Scientist: The target is the DNA mismatch endonuclease Vsr from Actinomycetes.

Target sequence: MLGNRNRDTAPELLLRSLVHAAGLRYRVAAKPLPKMRRTADMVFRPVKVAVFIDGCFWHGCPEHFVMPKTNRPYWEDKIGRNVQRDRDTDDRLSEAGWLVLRFWEHLDPEACARTVVDAVTARRQEAAALKRQGRPTLPPGGEGRGAAVS

Starting minibinder: GLSVMEQILDVIEQLEKTSSDEEAAELIREIAALGPGAARQLRELVFAMDDDEEARRARAWVDEEIPQ

Co-folded model of the target and the binder:
């Protein structure tokens, strides 16, 4: 069943609800890699799919972020480090075989849910096909789909 | 005079730096005194922060002073 975070955001809750209604099950607010200090909003561990929902201010959305006029060096450093950490996270997950789906909070949750469902379904089908060929199930990140969307 | 948004961001910067419950409560109440719209904006931004120790503390302080 869906896990709860204290004070979950409304866009995250709606996306999770739509993905759950589509018949998928996942971990909420889990670490895809145990030694990485970043949690993903949704984790589909058997197929190695991680979903991040980024707030437009905190992650520097190209459409909605506006640099504050006050304490600009502080905010440039703060937001810049968040953006760099996002890129490092995506790269590390991709190298470990994970597909990363990164959405802005302003995106349509129904469209995001379709993207998640399609990605998970495709990875399940590929894993099943490899098993029928007698090969070990491979982590899907080796397929070159380390795309982040936004 | 700072805009309401810049006052909110100034408070968020201070919430990330402080370890004092009393200072945090005072900062949050200053924003809440600007009106319920300002209180809502502060809450939305704090709850959209990346989940780390500073964000969890800020959320706990906001919940105490501006409960849902």

Colleague: All structures and outcomes here come from comparing computed predictions, not from measurements.

Scientist: Is L9P/M49Q bad news for predicted binding?

Colleague: Yes, very bad news. The binder's L9, in helix 1, rests against target F57, P68 and W75, and its loop residue M49 lies on target W58. The mutant has no reliable placement. Proline may disrupt the helix and its hydrophobic contacts, but this pair cannot separate the two mutations.

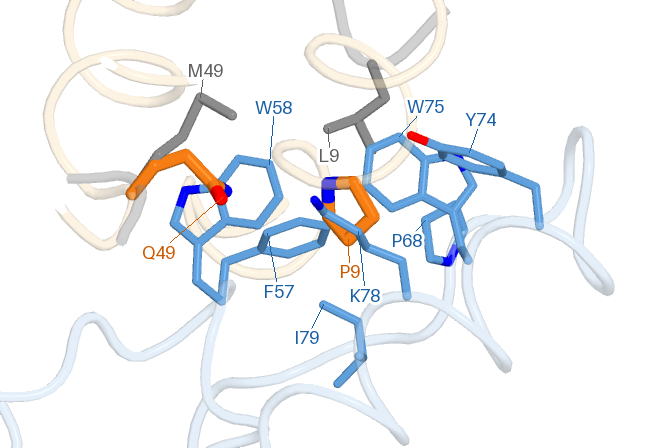
L9P/M49Q overlaid on the earlier pose, with old side chains gray, new ones orange and target residues, including F57, W58, P68 and W75, blue. Each close-up shows one of several predicted models, with close polar atoms joined by dashes; a bond that most other predictions lack is treated as absent in the text.

Scientist: If the binder carried E16K, would its modelled binding get stronger?

Colleague: No, it is predicted to weaken sharply. E16, in binder helix 1, hydrogen-bonds to target Y74 and forms a salt bridge with target K78. Lysine would put two positive charges together, which probably explains why no convincing complex emerges.

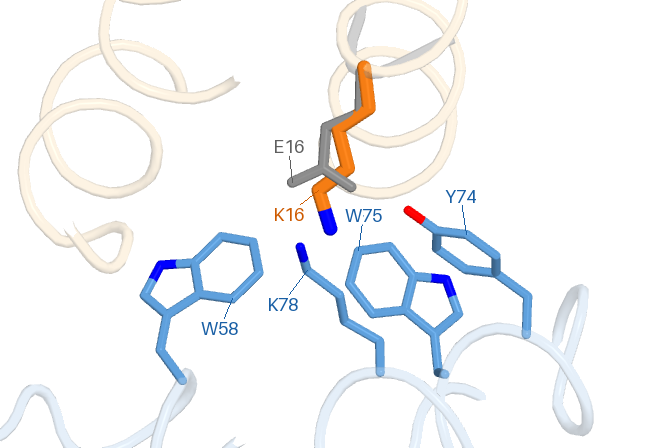
E16K overlaid on the earlier pose, near target Y74 and K78.

Scientist: Can I order I12W/M49L without worrying about losing binding?

Colleague: No, expect a large drop. Binder I12, in helix 1, and M49 both touch target W58, and the mutant's position is uncertain. Tryptophan may crowd that patch, though the leucine could contribute.

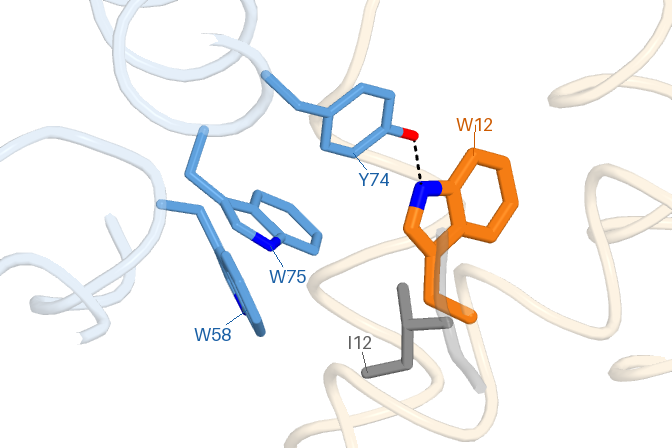
I12W beside target W58, Y74 and W75.

Scientist: Is M49R predicted to bind worse than the incumbent, our best design so far?

Colleague: No, it is about equivalent, so the starting design stays. Arginine still lies against target W58, presumably using its aliphatic stem, but brings its charge near target K78. The binder shifts, and its I12 gains contact with target W75. These effects may offset each other.

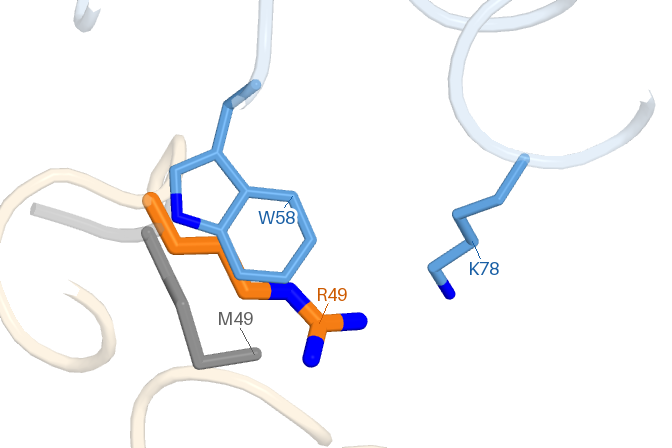
M49R with target W58 and K78.

Scientist: Which direction does predicted affinity move with M5H/E64A?

Colleague: Upward, making this the incumbent. Neither binder position, 5 in helix 1 or 64 in helix 4, touches the target consistently before or after. Elsewhere, binder E16 now leans on target Y74, and binder E54 forms a salt bridge with target K78. The benefit may be indirect, and neither mutation can be credited alone.

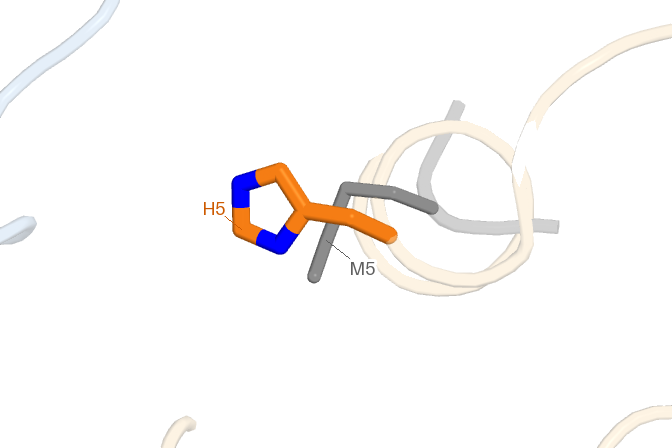
M5H, with no target residue close enough to draw.

Scientist: Can E54W/Q68R be regarded as beneficial for engaging the target?

Colleague: No, it is predicted to be highly detrimental. Tryptophan removes the charge that binder E54, in helix 4, offers target K78, while Q68 at the binder's end has no stable contact to lose. The mutant cannot be placed reliably, and the missing salt bridge is a plausible but unproven cause.

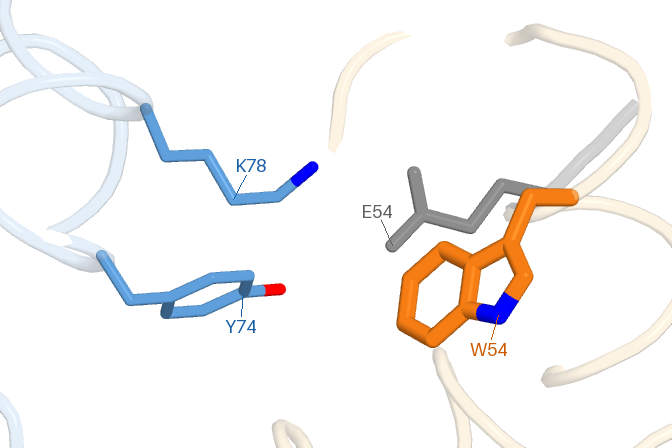
E54W overlaid on the earlier pose, near target Y74 and K78.

Scientist: Would F47Y be bad news for binding?

Colleague: Neither good nor bad in the predictions, so the incumbent stays. F47, in binder helix 3, only grazes target N6, R7 and T9. Tyrosine settles against target R5 instead, suggesting that this loose contact accepts a hydroxyl without profiting from it.

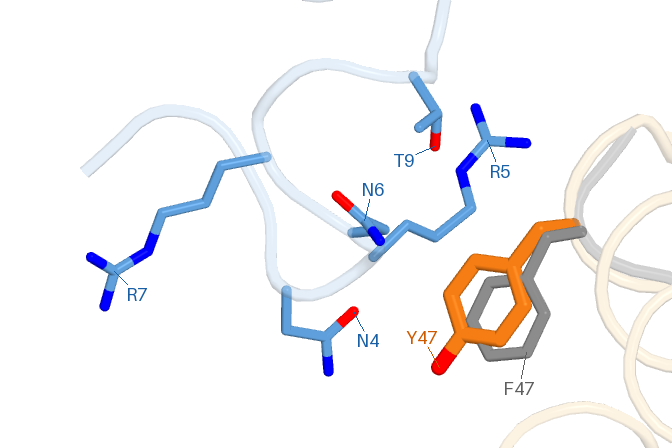
F47Y beside target R5, N6, R7 and T9.

Scientist: With L45M/M49Y, would predicted binding get stronger?

Colleague: No, it would weaken greatly. L45, in binder helix 3, sits against target F57, and its backbone hydrogen-bonds to target W58, the ring that binder M49 touches. No dependable arrangement emerges for the mutant. Either replacement could disturb the fit against these aromatics.

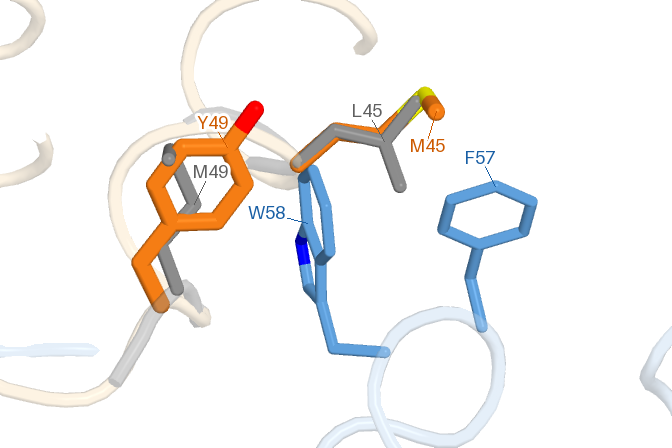
L45M/M49Y overlaid on the earlier pose, with target F57 and W58.

Scientist: Can I order M49Y alone without losing binding?

Colleague: No, predicted binding drops steeply, again without a trustworthy pose. Flexible methionine and arginine both fit against target W58, so a rigid ring may be the wrong shape. M49Y is enough to account for the previous loss, leaving the effect of L45M unknown.

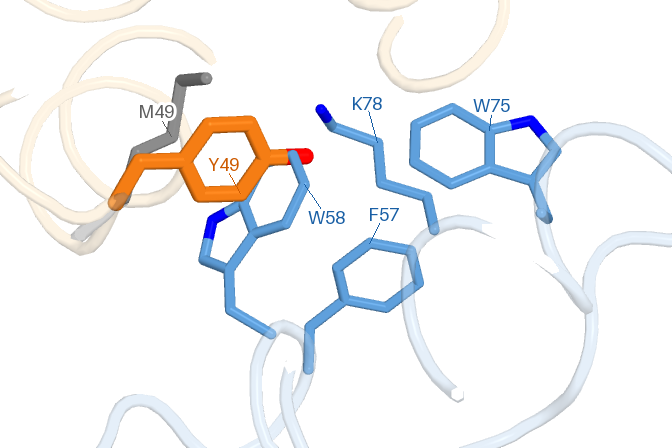
M49Y overlaid on the earlier pose, near target F57, W58, W75 and K78.

Scientist: Is L9M/I12F worse at binding than the incumbent?

Colleague: Yes, it is predicted to be far worse. Binder L9 fits against target F57, P68 and W75, and binder I12 against target W58 and W75. Both replacements are hydrophobic, yet the mutant finds no clear placement. Shape probably matters here, although either mutation could be responsible.

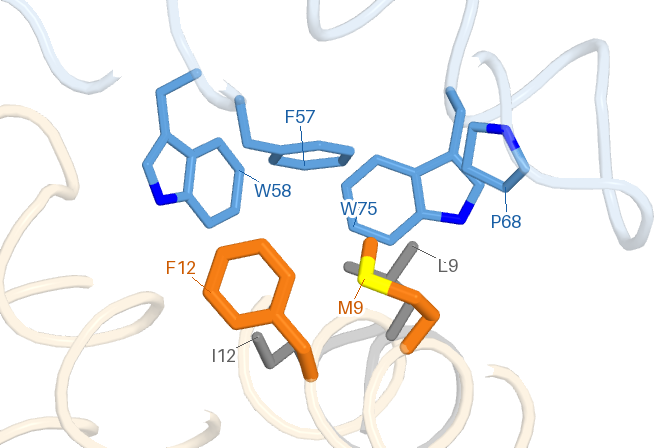
L9M/I12F overlaid on the earlier pose, with target F57, W58, P68 and W75.

Scientist: Which way does computed affinity move with K17Y/A48F?

Colleague: Steeply downward. Binder K17, in helix 1, just brushes target N71, and binder A48, in helix 3, lightly touches target T9, G55, W58 and E105. The mutant's contacts cannot be assigned reliably. Phenylalanine may not fit where alanine does, but the tyrosine could also matter.

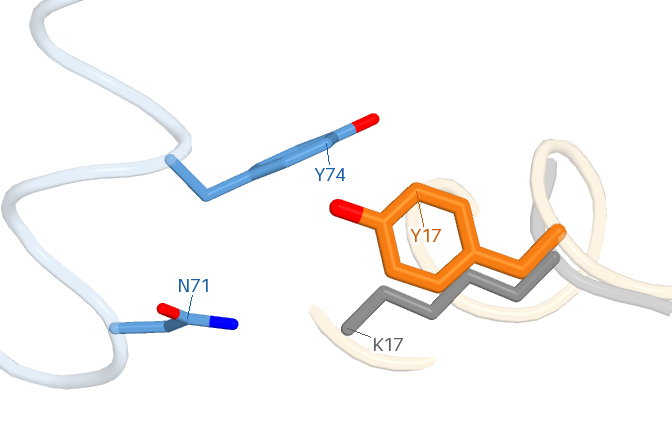
K17Y overlaid on the earlier pose, near target N71 and Y74.

Scientist: Can E13F be considered beneficial for engagement?

Colleague: Yes, it is predicted to help, and it joins M5H/E64A in the incumbent. In binder helix 1, phenylalanine gives up glutamate's hydrogen bond to target N71 but keeps the packing against target N71 and Y74. Binder D10 also gains hydrogen bonds to target T70 and N71. The ring probably suits the target's tyrosine better, while D10 satisfies the nearby polar groups.

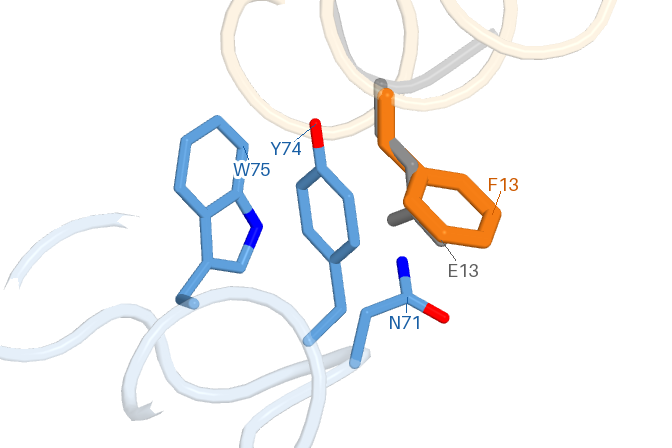
E13F with target N71, Y74 and W75.

Scientist: Is L9I/D50S bad news for predicted binding?

Colleague: No, it makes little difference and is not carried forward. Isoleucine keeps leucine's contacts with target F57, P68 and W75. The binder's loop residue D50 has salt bridges to target R38 and R85 and a hydrogen bond to target H59, but sits near the like-charged target D86. Serine trades all that for a hydrogen bond to R85.

Elsewhere, binder F13 gains contact with target W75 as binder I12 loses it, and binder E6 and E54 lose their packing on target P68 and salt bridge to target K78, respectively. Gains and losses may cancel.

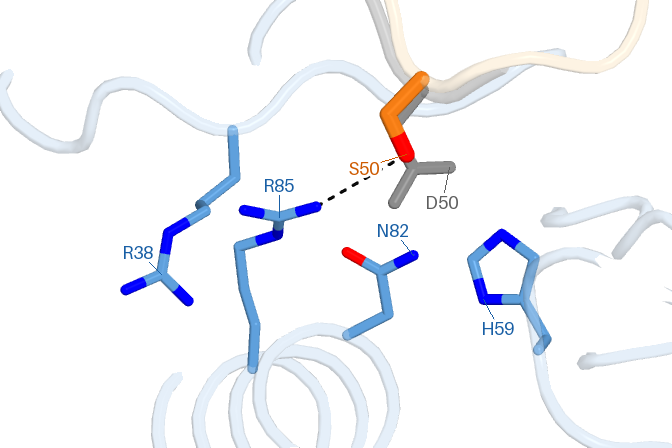
D50S with target R38, H59, N82 and R85.

Scientist: If the binder carried E16R/K17R, would binding strengthen?

Colleague: No, it is expected to weaken severely, and no credible pose appears. Binder K17 has no lasting contact in the incumbent, whereas its neighbour E16 engages target Y74 and K78. As with E16K, a positive charge facing K78 is the likely problem.

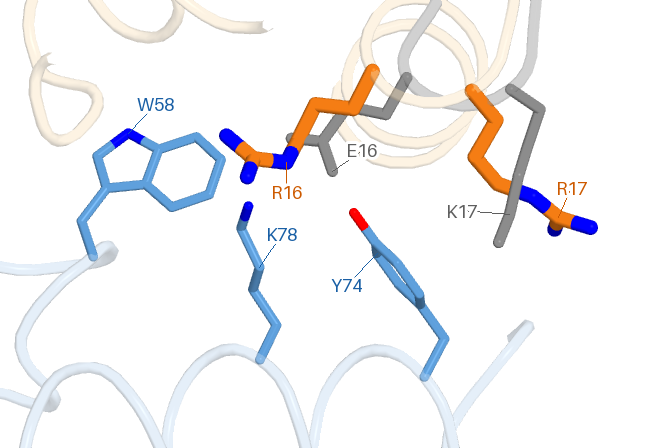
E16R/K17R overlaid on the earlier pose, near target W58, Y74 and K78.

Scientist: Could I order M49Q/I66L without sacrificing binding?

Colleague: Yes, predicted binding holds steady, though the incumbent stays. Glutamine lies against target W58 as methionine does, and binder loop position 66 makes no consistent contact either way. This points to proline as the trouble in L9P/M49Q, although the surrounding sequence now differs.

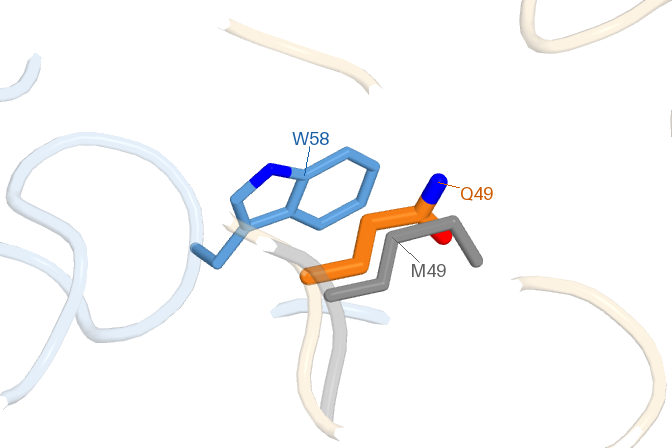
M49Q beside target W58.

Scientist: Is E6D/Q41R predicted to bind worse than the incumbent?

Colleague: No, better, and it becomes the incumbent. In binder helix 1, the shorter aspartate still touches target K69 and hydrogen-bonds to its backbone, but lets go of target P68. Binder H5 now rests against target F57 and V66 and hydrogen-bonds to the V66 backbone. Position 41, in binder helix 3, has no stable contact before or after. The shorter acid may let H5 approach, but neither mutation is tested alone.

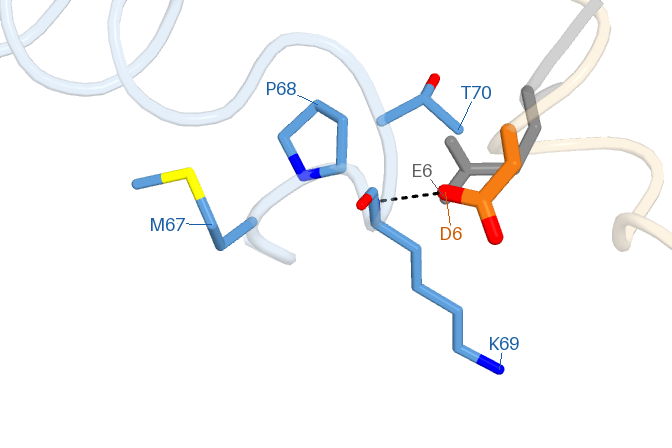
E6D with target M67, P68, K69 and T70.

Scientist: Where does predicted affinity go with L9S?

Colleague: Far downward. Leucine's contacts with target F57, P68 and W75 disappear, the binder shifts, and serine merely skims target R85. A small polar side chain apparently cannot fill the hydrophobic site that leucine or isoleucine occupies.

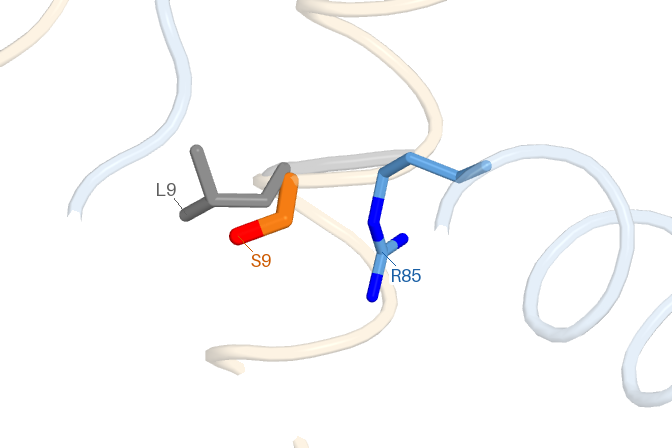
L9S with the old binder overlaid on the new pose, near target R85.

Scientist: Which design is best overall?

Colleague: The one carrying M5H/E6D/E13F/Q41R/E64A. It is predicted to bind far better than the start, with a confidently modelled interface.

Its sequence: GLSVHDQILDVIFQLEKTSSDEEAAELIREIAALGPGAARRLRELVFAMDDDEEARRARAWVDAEIPQ

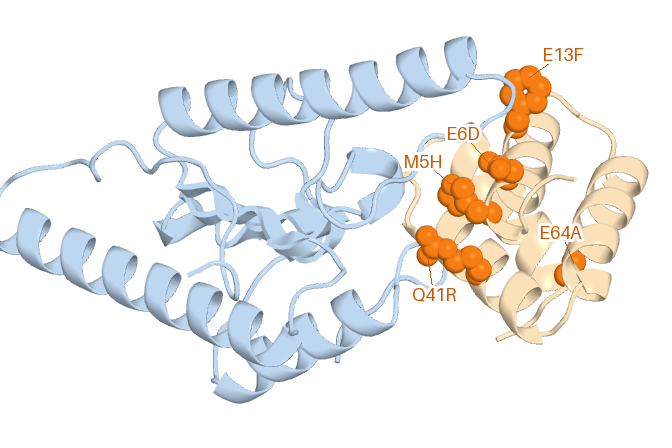
The whole final complex, with the target pale blue, the binder pale orange and side chains that differ from the start as orange spheres.

Scientist: What does this target want from a binder?

Colleague: The predictions favor closely fitting aliphatic side chains against target F57, W58 and W75: leucine or isoleucine at binder position 9, supported by I12 and L45. At binder position 49 they favor a flexible chain, with methionine, arginine and glutamine all accommodated. Phenylalanine at binder position 13 suits target Y74, and glutamate at 16 suits both Y74 and target K78.

Around that core, the best design uses H5, D6 and D10 to hydrogen-bond to the target loop from V66 to N71. Its D50 pairs with target R38 and R85, although serine is tolerated there alongside L9I.

The predictions argue against serine and probably proline at binder position 9, a positive charge at 16, and tyrosine at 49. Large aromatics at binder positions 12, 48 and 54 also look risky, though that evidence comes only from paired mutations.